# Substitutions in an antibody Fv designed against DNA polymerase V

The target was DNA polymerase V from Verrucomicrobiota, or possibly one domain of it: MRLTPESLGISNRTACFAVRVRGSSMIGAGILDGDLALLEKKKPREGQIVAALIDGECTLKRLIWDSRLGHVLRSENPDFADLRPVQDLTVQGVLVAIVRKVE

The starting Fv, with heavy (HC) and light (LC) chains each numbered sequentially: VH: EVQLQQSGAELVRPGASVKLSCTASGFDITDDYMHWVKQRPEQGLEWIGRIHPKHGNIEYDPSFQGKATITADTSSNTAYLELSSLTSEDTAVYYCTRLDPFYIEPDDYWGQGTSVTVSS VL: DIQMTQSPASLSASVGETVTITCRASGNIYRKLAWYQQKQGKSPQLLVYNADNLADGVPSRFSGSGSGTQYSLKINSLQPEDFGSYYCQHVGFIFRLTFGGGTKLEVK

The predicted pose of the binder on its target:
Amino acid sequence: MRLTPESLGISNRTACFAVRVRGSSMIGAGILDGDLALLEKKKPREGQIVAALIDGECTLKRLIWDSRLGHVLRSENPDFADLRPVQDLTVQGVLVAIVRKVE
Amino acid sequence: EVQLQQSGAELVRPGASVKLSCTASGFDITDDYMHWVKQRPEQGLEWIGRIHPKHGNIEYDPSFQGKATITADTSSNTAYLELSSLTSEDTAVYYCTRLDPFYIEPDDYWGQGTSVTVSS
Amino acid sequence: DIQMTQSPASLSASVGETVTITCRASGNIYRKLAWYQQKQGKSPQLLVYNADNLADGVPSRFSGSGSGTQYSLKINSLQPEDFGSYYCQHVGFIFRLTFGGGTKLEVK
């Protein structure tokens, strides 16, 4: 099977980028250190995993609604604190695929 | 494409109420915060408040508490602004707008505005 | 709550001049500031987002700068179509919109 942007559900190839996952903040979502994360530059929706830029480093968080706090960015690891959208951070894109080499 | 179509101009008497509408096309209002903004003649822009139509979460600027009521109807993809107990201070153009404050690229859209004139 | 103080309130300039409009925030807004242009009778149009990024289709004679509490919009070599009103805008906690008081840019 050939992996193409279309086969991965990517709608705009020129608005895509990749980052290497570092650390364990998303292990609850099955995203591991060393994974290649493929992202699309688009507006995020609730429930999606997004790339957030914090102190020059890109990290993955889930965009969620909290009934008390409104929208927050949450790690998929209980050892990590939530990041609120009004802090010094910027959403870079929406996660569309994880590529992990298995040999 | 994305458009915000606002209802037509209103000429109303003091003490009355008016309800303005803003219908979205090209996106689902449940995906976004919908805002209302006031602009009095030859004056600046004033934020009235906003709603998240999916969650029903509403916030008003304190100066519009008791004056403005923001609602939404997700089945018609429409946001509403109701203004009560109208005075000459309410004579303004009212805009609806969609803004996303945390995404790096802009996704803002403004309605064409609705003129409200309060005259005795 | 964050307040935005925009200056000057009005400005007269000739075609070809360079002008600068400033906004001061009452607290750190982390470069989450936009600039809008409004022509008479029209809705506001986005010029700059995130302090220094030009929106699509905006001429390069416009530039934004600043950090912390101090921000500026610079217009190099004014063109006839640049006259109108300008607003800075911040989106804060709980998604409140805060606007500067505006700057009316008029032809001299």
């Amino acid at each position: 099977m050939r992996l193409t942007p279309e086969s991965l559900g990517i709608s705009n190839r020129t608005a895509c980028f990749a980052v290497r996952v570092r650390g364990s903040s998303m292990i609850g979502a099955g995203i591991l250190d060393g994974d290649l994360a493929l992202l699309e530059k688009k507006k995020p929706r609730e429930g999606q995993i997004v790339a957030a830029l914090i102190d020059g480093e890109c990290t993955l968080k889930r965009l969620i609604w909290d009934s008390r706090l409104g929208h927050v960015l949450r790690s998929e690891n209980p050892d990590f604190a939530d990041l609120r959208p009004v802090q010094d951070l910027t959403v870079q894109g929406v996660l569309v695929a994880i590529v992990r080499k298995v040999e | 494409e994305v458009q915000l179509q606002q209802s037509g101009a209103e000429l109303v008497r003091p003490g009355a109420s008016v309800k303005l509408s803003c219908t979205a096309s090209g996106f689902d209002i449940t995906d976004d915060y919908m805002h209302w903004v006031k602009q009095r003649p030859e004056q600046g822009l004033e934020w009235i408040g906003r709603i998240h139509p999916k969650h029903g979460n509403i916030e008003y600027d304190p100066s519009f508490q008791g004056k403005a009521t923001i609602t939404a109807d997700t089945s018609s993809n429409t946001a509403y602004l109701e203004l009560s107990s109208l005075t000459s201070e309410d004579t303004a153009v009212y805009y609806c707008t969609r803004l996303d404050p945390f995404y790096i690229e802009p996704d803002d859209y403004w309605g064409q505005g609705t003129s409200v004139t309060v005259s005795s | 709550d964050i307040q935005m103080t925009q200056s000057p309130a009005s400005l007269s300039a000739s075609v070809g001049e360079t002008v600068t409009i400033t906004c001061r925030a009452s607290g750190n807004i982390y470069r989450k500031l936009a600039w809008y242009q409004q022509k008479q009778g029209k809705s506001p149009q986005l010029l700059v987002y995130n302090a220094d990024n030009l929106a699509d289709g905006v001429p390069s004679r416009f530039s934004g700068s600043g950090s912390g509490t101090q921000y500026s919009l610079k217009i190099n070599s004014l063109q006839p179509e640049d006259f109108g009103s300008y607003y800075c805008q911040h989106v804060g906690f709980i998604f409140r919109l805060t606007f500067g008081g505006g700057t009316k840019l008029e032809v001299k």

All structures and binding effects were predicted by a computer model, and none was measured.

## 1. HC H55I

HC His55, in CDR-H2, hydrogen-bonded to target Glu46 and lay against both Glu46 and Trp65. With isoleucine there, the Fv was far less likely to bind, by the model, so the starting design remained the current lead. The candidate could not be placed reliably on the target. Isoleucine lacks both the ring and the hydrogen-bonding nitrogens of histidine, and either might have mattered.

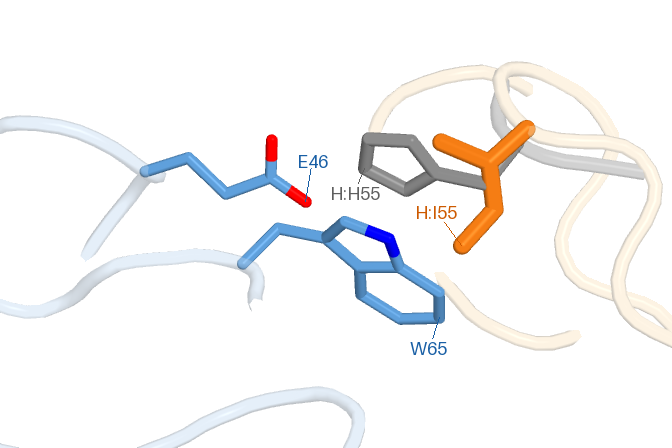
HC H55I overlaid on the starting pose near Glu46 and Trp65, with the old side chain gray, the new one orange and target residues blue. The close-ups each come from a single predicted structure, whose polar contacts are dashed; the text follows the consensus of the predictions, so the two can differ.

## 2. HC F102L

HC Phe102, in CDR-H3, touched target Leu63 and Val91 and made a backbone-to-backbone hydrogen bond with Val91. Predicted affinity increased with leucine, and this candidate became the current lead.

HC Leu102 kept the backbone bond and nestled against target Leu63, His71 and Leu89. Elsewhere, LC Lys32 gained a salt bridge to target Asp88, while HC Tyr33 lost hold of His71. Leucine's smaller, more flexible side chain probably fitted this largely hydrophobic patch better than a ring.

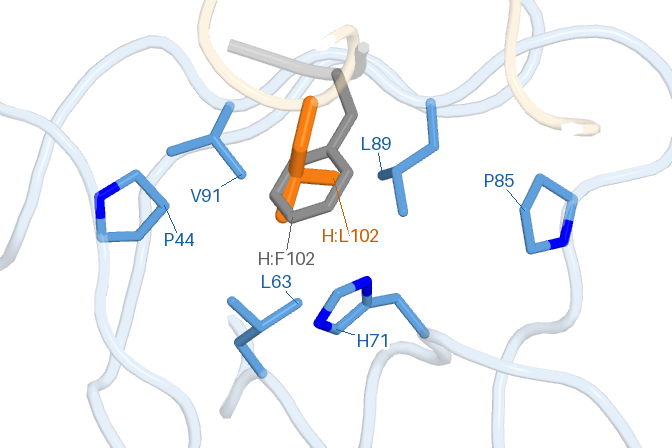
HC F102L among target Leu63, His71, Leu89 and Val91.

## 3. LC F93Y

In the current lead, LC Phe93 of CDR-L3 rested on target Pro85 and Asp88. Adding a hydroxyl made the Fv more likely to bind, by the model, and the substitution was kept.

The tyrosine lay against target His71 and Leu89 instead, hydrogen-bonding to His71, and neighboring LC Ile94 picked up target Pro85 and Val86. The benefit may have come from this reseating of the loop as much as from the new bond.

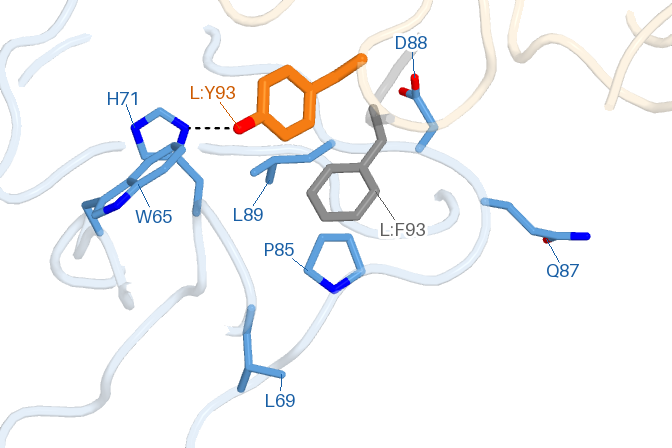
LC F93Y with target His71, Pro85, Asp88 and Leu89.

## 4. LC K32R/I94V

LC Lys32, in CDR-L1, touched and hydrogen-bonded to target Thr90, while LC Ile94 ran along the target loop from Pro85 to Asp88. Together the substitutions increased predicted affinity, and both were carried forward.

Arginine kept the bond to Thr90, and valine touched the same four loop residues. Such similar contacts did not explain the gain, and neither substitution could be credited alone.

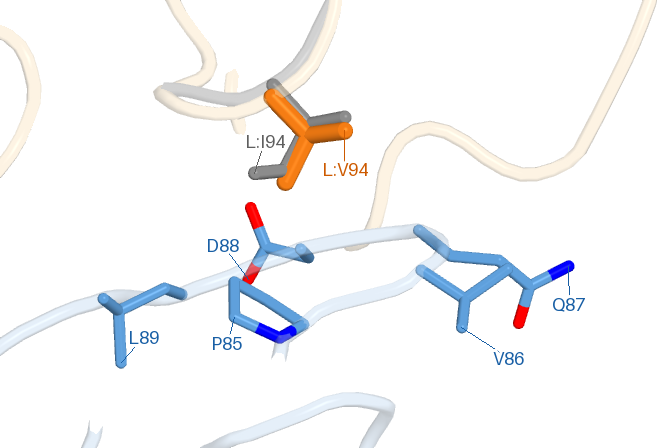
LC I94V beside target Pro85, Val86, Gln87 and Asp88.

## 5. HC Y103N

HC Tyr103, in CDR-H3, spread across target Lys42, Lys43, Pro44 and Val91 and hydrogen-bonded to the Lys42 backbone. Predicted affinity decreased sharply with asparagine, which was dropped.

Of those partners, only Lys43 remained. The pose shifted, and HC Leu102 lost its backbone bond to target Val91. A large ring can lie on proline and the hydrocarbon stems of lysines, and a short amide probably covered too little of that surface to steady the loop.

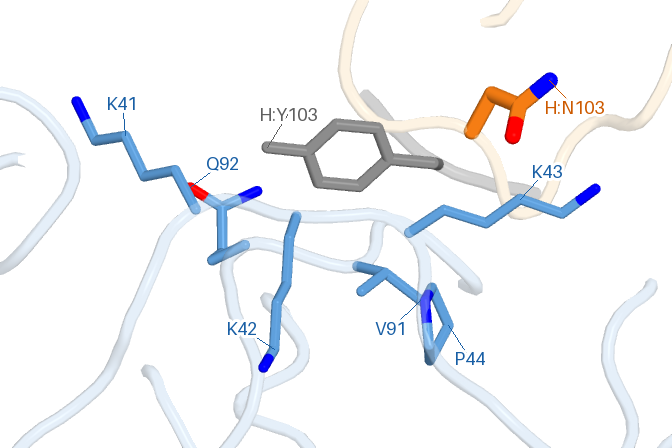
HC Y103N near target Lys42, Lys43, Pro44 and Val91.

## 6. HC Y103P

Proline next replaced the same tyrosine over target Lys42 to Pro44 and Val91. This candidate was much less likely to bind, by the model, and was set aside. No dependable pose emerged. Besides removing the aromatic surface, proline may have distorted the backbone between HC Leu102 and Ile104, both of which bonded to target Val91.

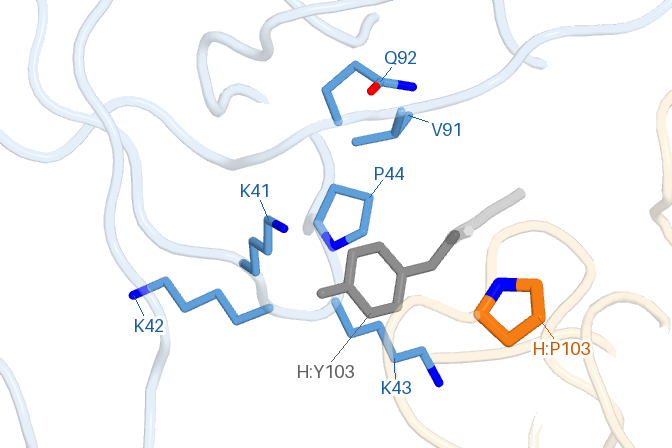
HC Y103P with target Lys42, Lys43, Pro44 and Val91.

## 7. HC Y103F / LC R32H

This pair removed the hydroxyl from HC Tyr103, which bonded to the target's Lys42 backbone, and replaced LC Arg32, which bonded to target Thr90. A large decrease in predicted affinity followed, and neither was kept.

Phenylalanine still covered the patch but lost the hydrogen bond, while histidine bonded to target Asp88 and Thr90. LC Tyr30 left target Asp55 and Gly56, and HC Arg98 came close to the like-charged target Lys43. Either substitution could have been responsible.

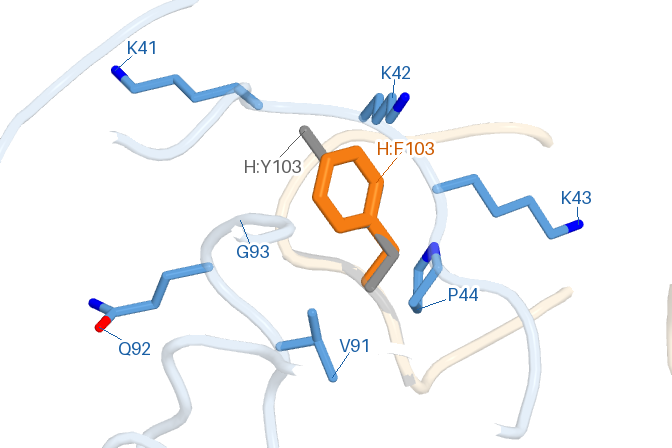
HC Y103F over target Lys41 to Pro44 and Val91.

## 8. HC L102F / LC F95L

HC Leu102 sat against target His71, Leu89 and Val91, and LC Phe95 of CDR-L3 touched target Gln87. Changing both left the Fv far less likely to bind, by the model, and the current lead stood.

The pose moved. HC Phe102 kept its backbone bond but traded packing on Leu89 and Val91 for target Pro85, and LC Leu95 had no stable partner. This fitted the earlier preference for leucine at HC 102, though the LC substitution may have contributed.

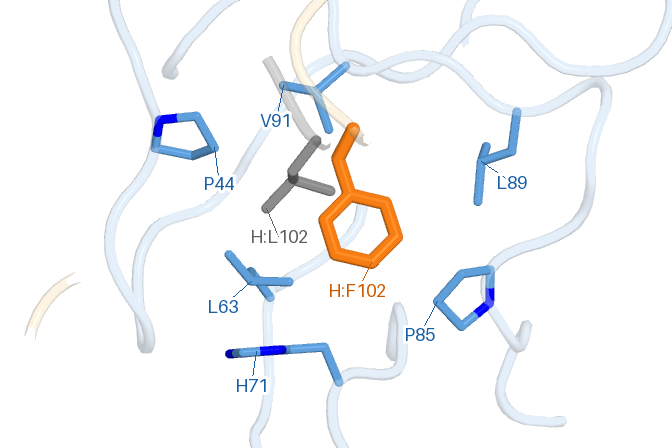
HC L102F near target His71, Pro85, Leu89 and Val91.

## 9. HC L102Y / LC Y93F

HC Leu102 and LC Tyr93 both touched target His71 and Leu89, with the tyrosine also hydrogen-bonding to His71. Predicted affinity decreased steeply, so the pair was discarded.

HC Tyr102 reached target Pro44 but lost Leu89 and the Val91 backbone bond. LC Phe93 stayed against His71 without hydrogen-bonding to it. Crowding at HC 102 was a plausible cause, although this candidate could not separate the two effects.

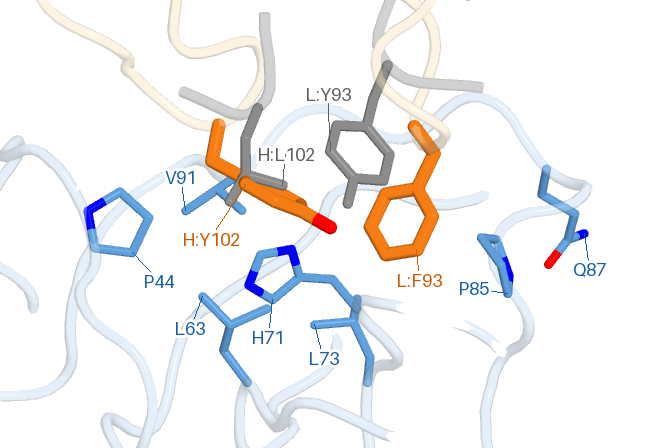
HC L102Y and LC Y93F around target Pro44, His71, Pro85 and Val91.

## 10. LC Y30F

LC Tyr30, in CDR-L1, touched target Asp55, Gly56, Gln87 and Asp88 and hydrogen-bonded to Gln87. Phenylalanine left predicted affinity about the same, and tyrosine was retained. All four packing contacts survived without the hydrogen bond, suggesting that the hydroxyl added little.

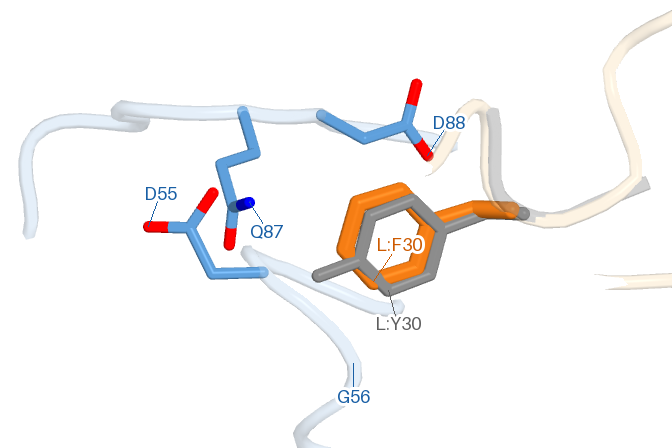
LC Y30F with target Asp55, Gly56, Gln87 and Asp88.

## 11. LC Y93I

LC Tyr93 leaned on target His71 and Leu89 and hydrogen-bonded to both the side chain and backbone of His71. The isoleucine candidate was about as likely to bind, by the model, so the current lead was unchanged.

Isoleucine touched only Leu89, while CDR-H3 gained contacts with target Lys43, Leu63 and Gln92. The His71 bonds therefore looked dispensable, perhaps because hydrophobic contact and small adjustments elsewhere compensated.

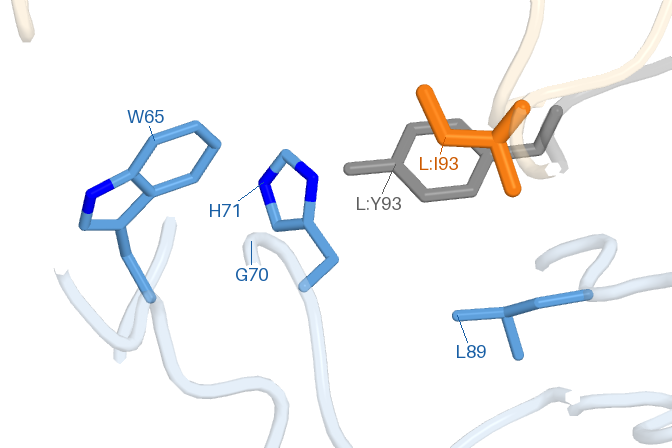
LC Y93I beside target His71 and Leu89.

## 12. HC H55W / LC F95V

HC His55 hydrogen-bonded to target Glu46 and touched Trp65, while LC Phe95 rested on target Gln87. The two substitutions decreased predicted affinity substantially and were not adopted.

Tryptophan still touched Glu46 and Trp65 but made no hydrogen bond, and HC Lys54 lost its salt bridge to Glu46. Valine only grazed Gln87. Losing the histidine's bond may have hurt, but so may shrinking LC 95.

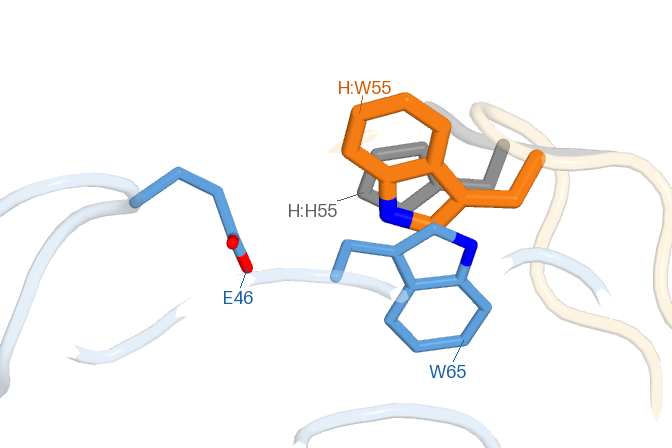
HC H55W against target Glu46 and Trp65.

## 13. HC I104K

HC Ile104, in CDR-H3, lay on target Thr90 and paired its backbone with Val91. Lysine made the Fv less likely to bind, by the model, and isoleucine stayed.

The backbone bond survived, but the side chain moved from Thr90 to target Gln92. A branched hydrophobic residue probably suited this strand better than a flexible, charged one, even though LC Arg32 gained a salt bridge to target Asp88.

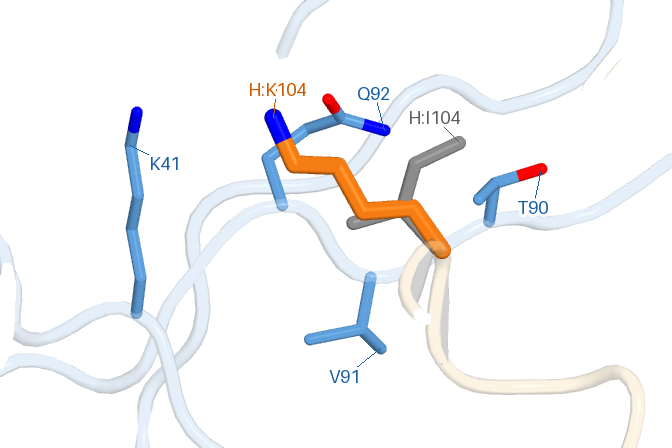
HC I104K along target Thr90, Val91 and Gln92.

## 14. HC L102I / LC F95M

These conservative substitutions replaced HC Leu102, on target His71, Leu89 and Val91, and LC Phe95, on target Gln87. Predicted affinity decreased greatly, and both were rejected.

Isoleucine kept all of leucine's contacts and added target Leu63, whereas methionine found no lasting partner. HC Arg98 again approached target Lys43. The lost Gln87 contact made LC 95 a suspect, but isoleucine's different branching could not be ruled out.

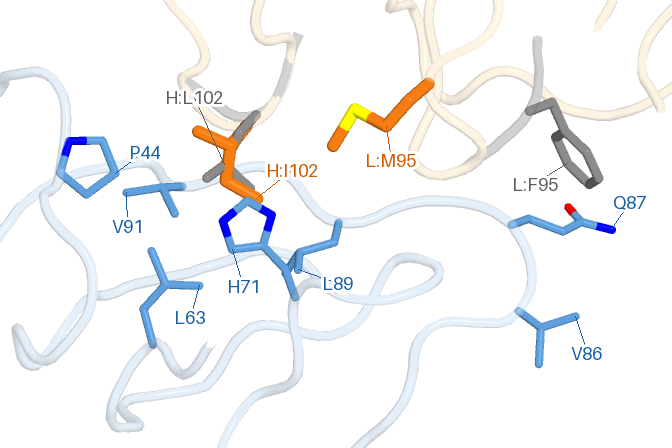
HC L102I and LC F95M near target Leu63, His71, Gln87, Leu89 and Val91.

## 15. HC Y103W

Here tryptophan replaced HC Tyr103, which covered target Lys42 to Pro44 and Val91 and bonded to the Lys42 backbone. Predicted affinity barely changed, and the current lead kept its tyrosine.

The larger ring lost the hydrogen bond but extended to target Lys41, Gln92 and Gly93. Broad aromatic coverage seemed to be the main need, with the extra surface possibly offsetting the missing bond.

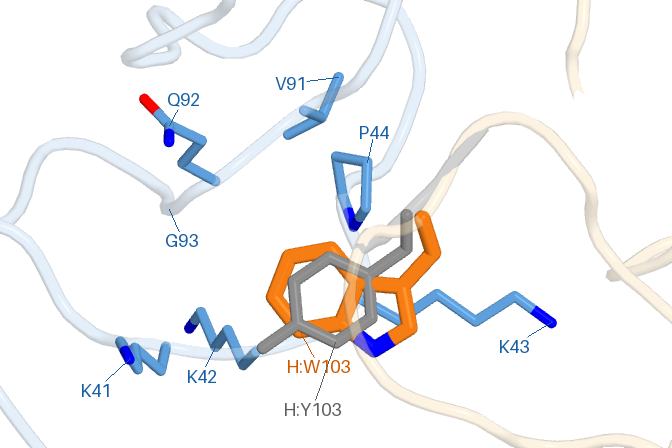
HC Y103W across target Lys41 to Pro44 and Val91 to Gly93.

## 16. HC L102Y

Tyrosine was now tried alone in place of HC Leu102, against target His71, Leu89 and Val91. The candidate was far less likely to bind, by the model, and was dropped.

It kept the Val91 backbone bond but exchanged Leu89 for target Pro44, and HC Arg98 drew near target Lys43. The site apparently fitted a bulky ring poorly, which could also account for much of candidate 9's decline.

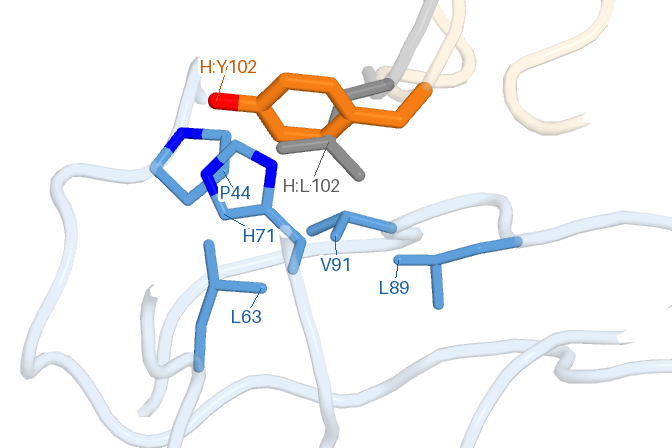
HC L102Y among target Pro44, His71, Leu89 and Val91.

## 17. HC K54P

HC Lys54, in CDR-H2, formed a salt bridge with target Glu46. Proline increased predicted affinity, making this candidate the current lead.

The proline itself made no persistent target contact, but HC Asp100 gained a salt bridge to target Lys43 and HC Ile104 added packing on target Val91. The benefit was probably indirect. Proline may have stiffened the loop carrying HC His55, and the lost salt bridge may have been worth little.

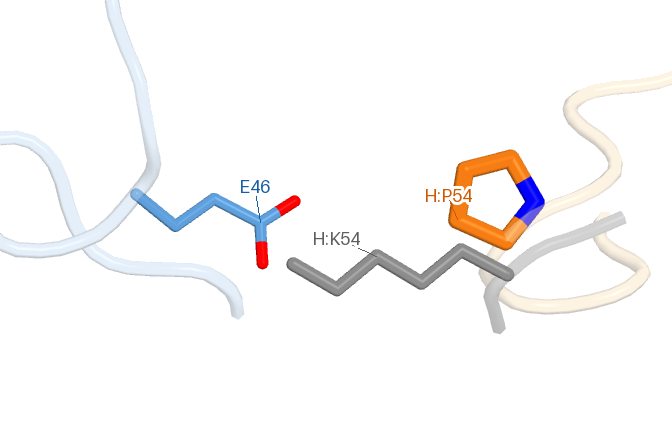
HC K54P near target Glu46.

## 18. HC H52Y

HC His52, in CDR-H2, only brushed target Glu46, Trp65 and His71. With tyrosine, the Fv was about equally likely to bind, by the model, so histidine was retained. The new ring settled against Trp65 and His71, but HC His55 lost a hydrogen bond to Trp65, and the two effects may have canceled.

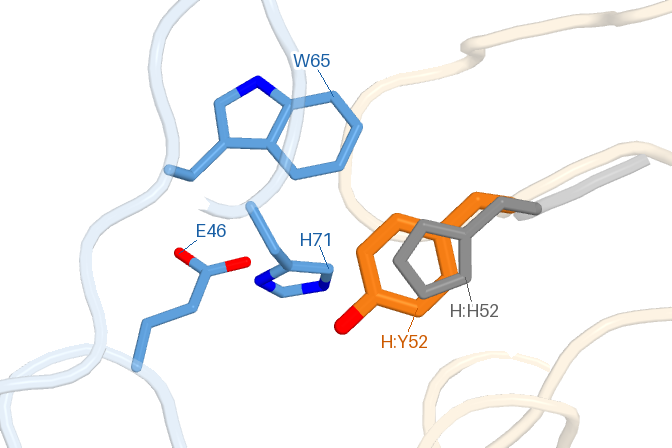
HC H52Y with target Glu46, Trp65 and His71.

## The final design and what the target favored

Candidate 17 was the best overall, carrying HC K54P/F102L and LC K32R/F93Y/I94V. Its predicted affinity was far higher than the starting design's, and its interface was modeled with confidence.

Final sequence: VH: EVQLQQSGAELVRPGASVKLSCTASGFDITDDYMHWVKQRPEQGLEWIGRIHPPHGNIEYDPSFQGKATITADTSSNTAYLELSSLTSEDTAVYYCTRLDPLYIEPDDYWGQGTSVTVSS VL: DIQMTQSPASLSASVGETVTITCRASGNIYRRLAWYQQKQGKSPQLLVYNADNLADGVPSRFSGSGSGTQYSLKINSLQPEDFGSYYCQHVGYVFRLTFGGGTKLEVK

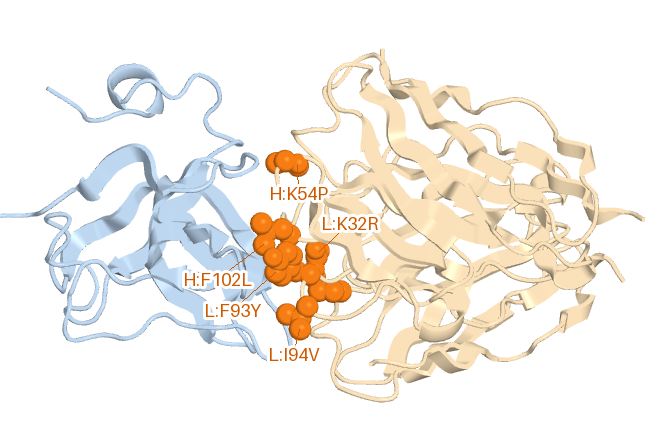
The final complex, with the target pale blue, the Fv pale orange and side chains that differed from the start as orange spheres.

The predictions favored an interface centered on CDR-H3, with HC 102 and 104 bonding through their backbones to target Val91. The preferred side chains were leucine at HC 102 against target His71 and Leu89, tyrosine or tryptophan at HC 103 over target Lys42 to Pro44, and isoleucine at HC 104 on target Thr90. HC Asp32, Asp100 and Asp107 complemented the charge of target Lys43, though none was varied.

Around that core, the model favored histidine at HC 55 beside target Glu46 and Trp65, with proline before it. LC 30 accepted tyrosine or phenylalanine, LC 93 accepted tyrosine or isoleucine, and LC Arg32 and Val94 were supported only as a pair. LC Phe95 looked worth keeping, although it was never changed alone.

The predictions argued against aromatic rings at HC 102, asparagine or proline at HC 103, lysine at HC 104 and isoleucine at HC 55. Several side-chain hydrogen bonds and one salt bridge were expendable, so good shape fit appeared to matter more than adding polar contacts.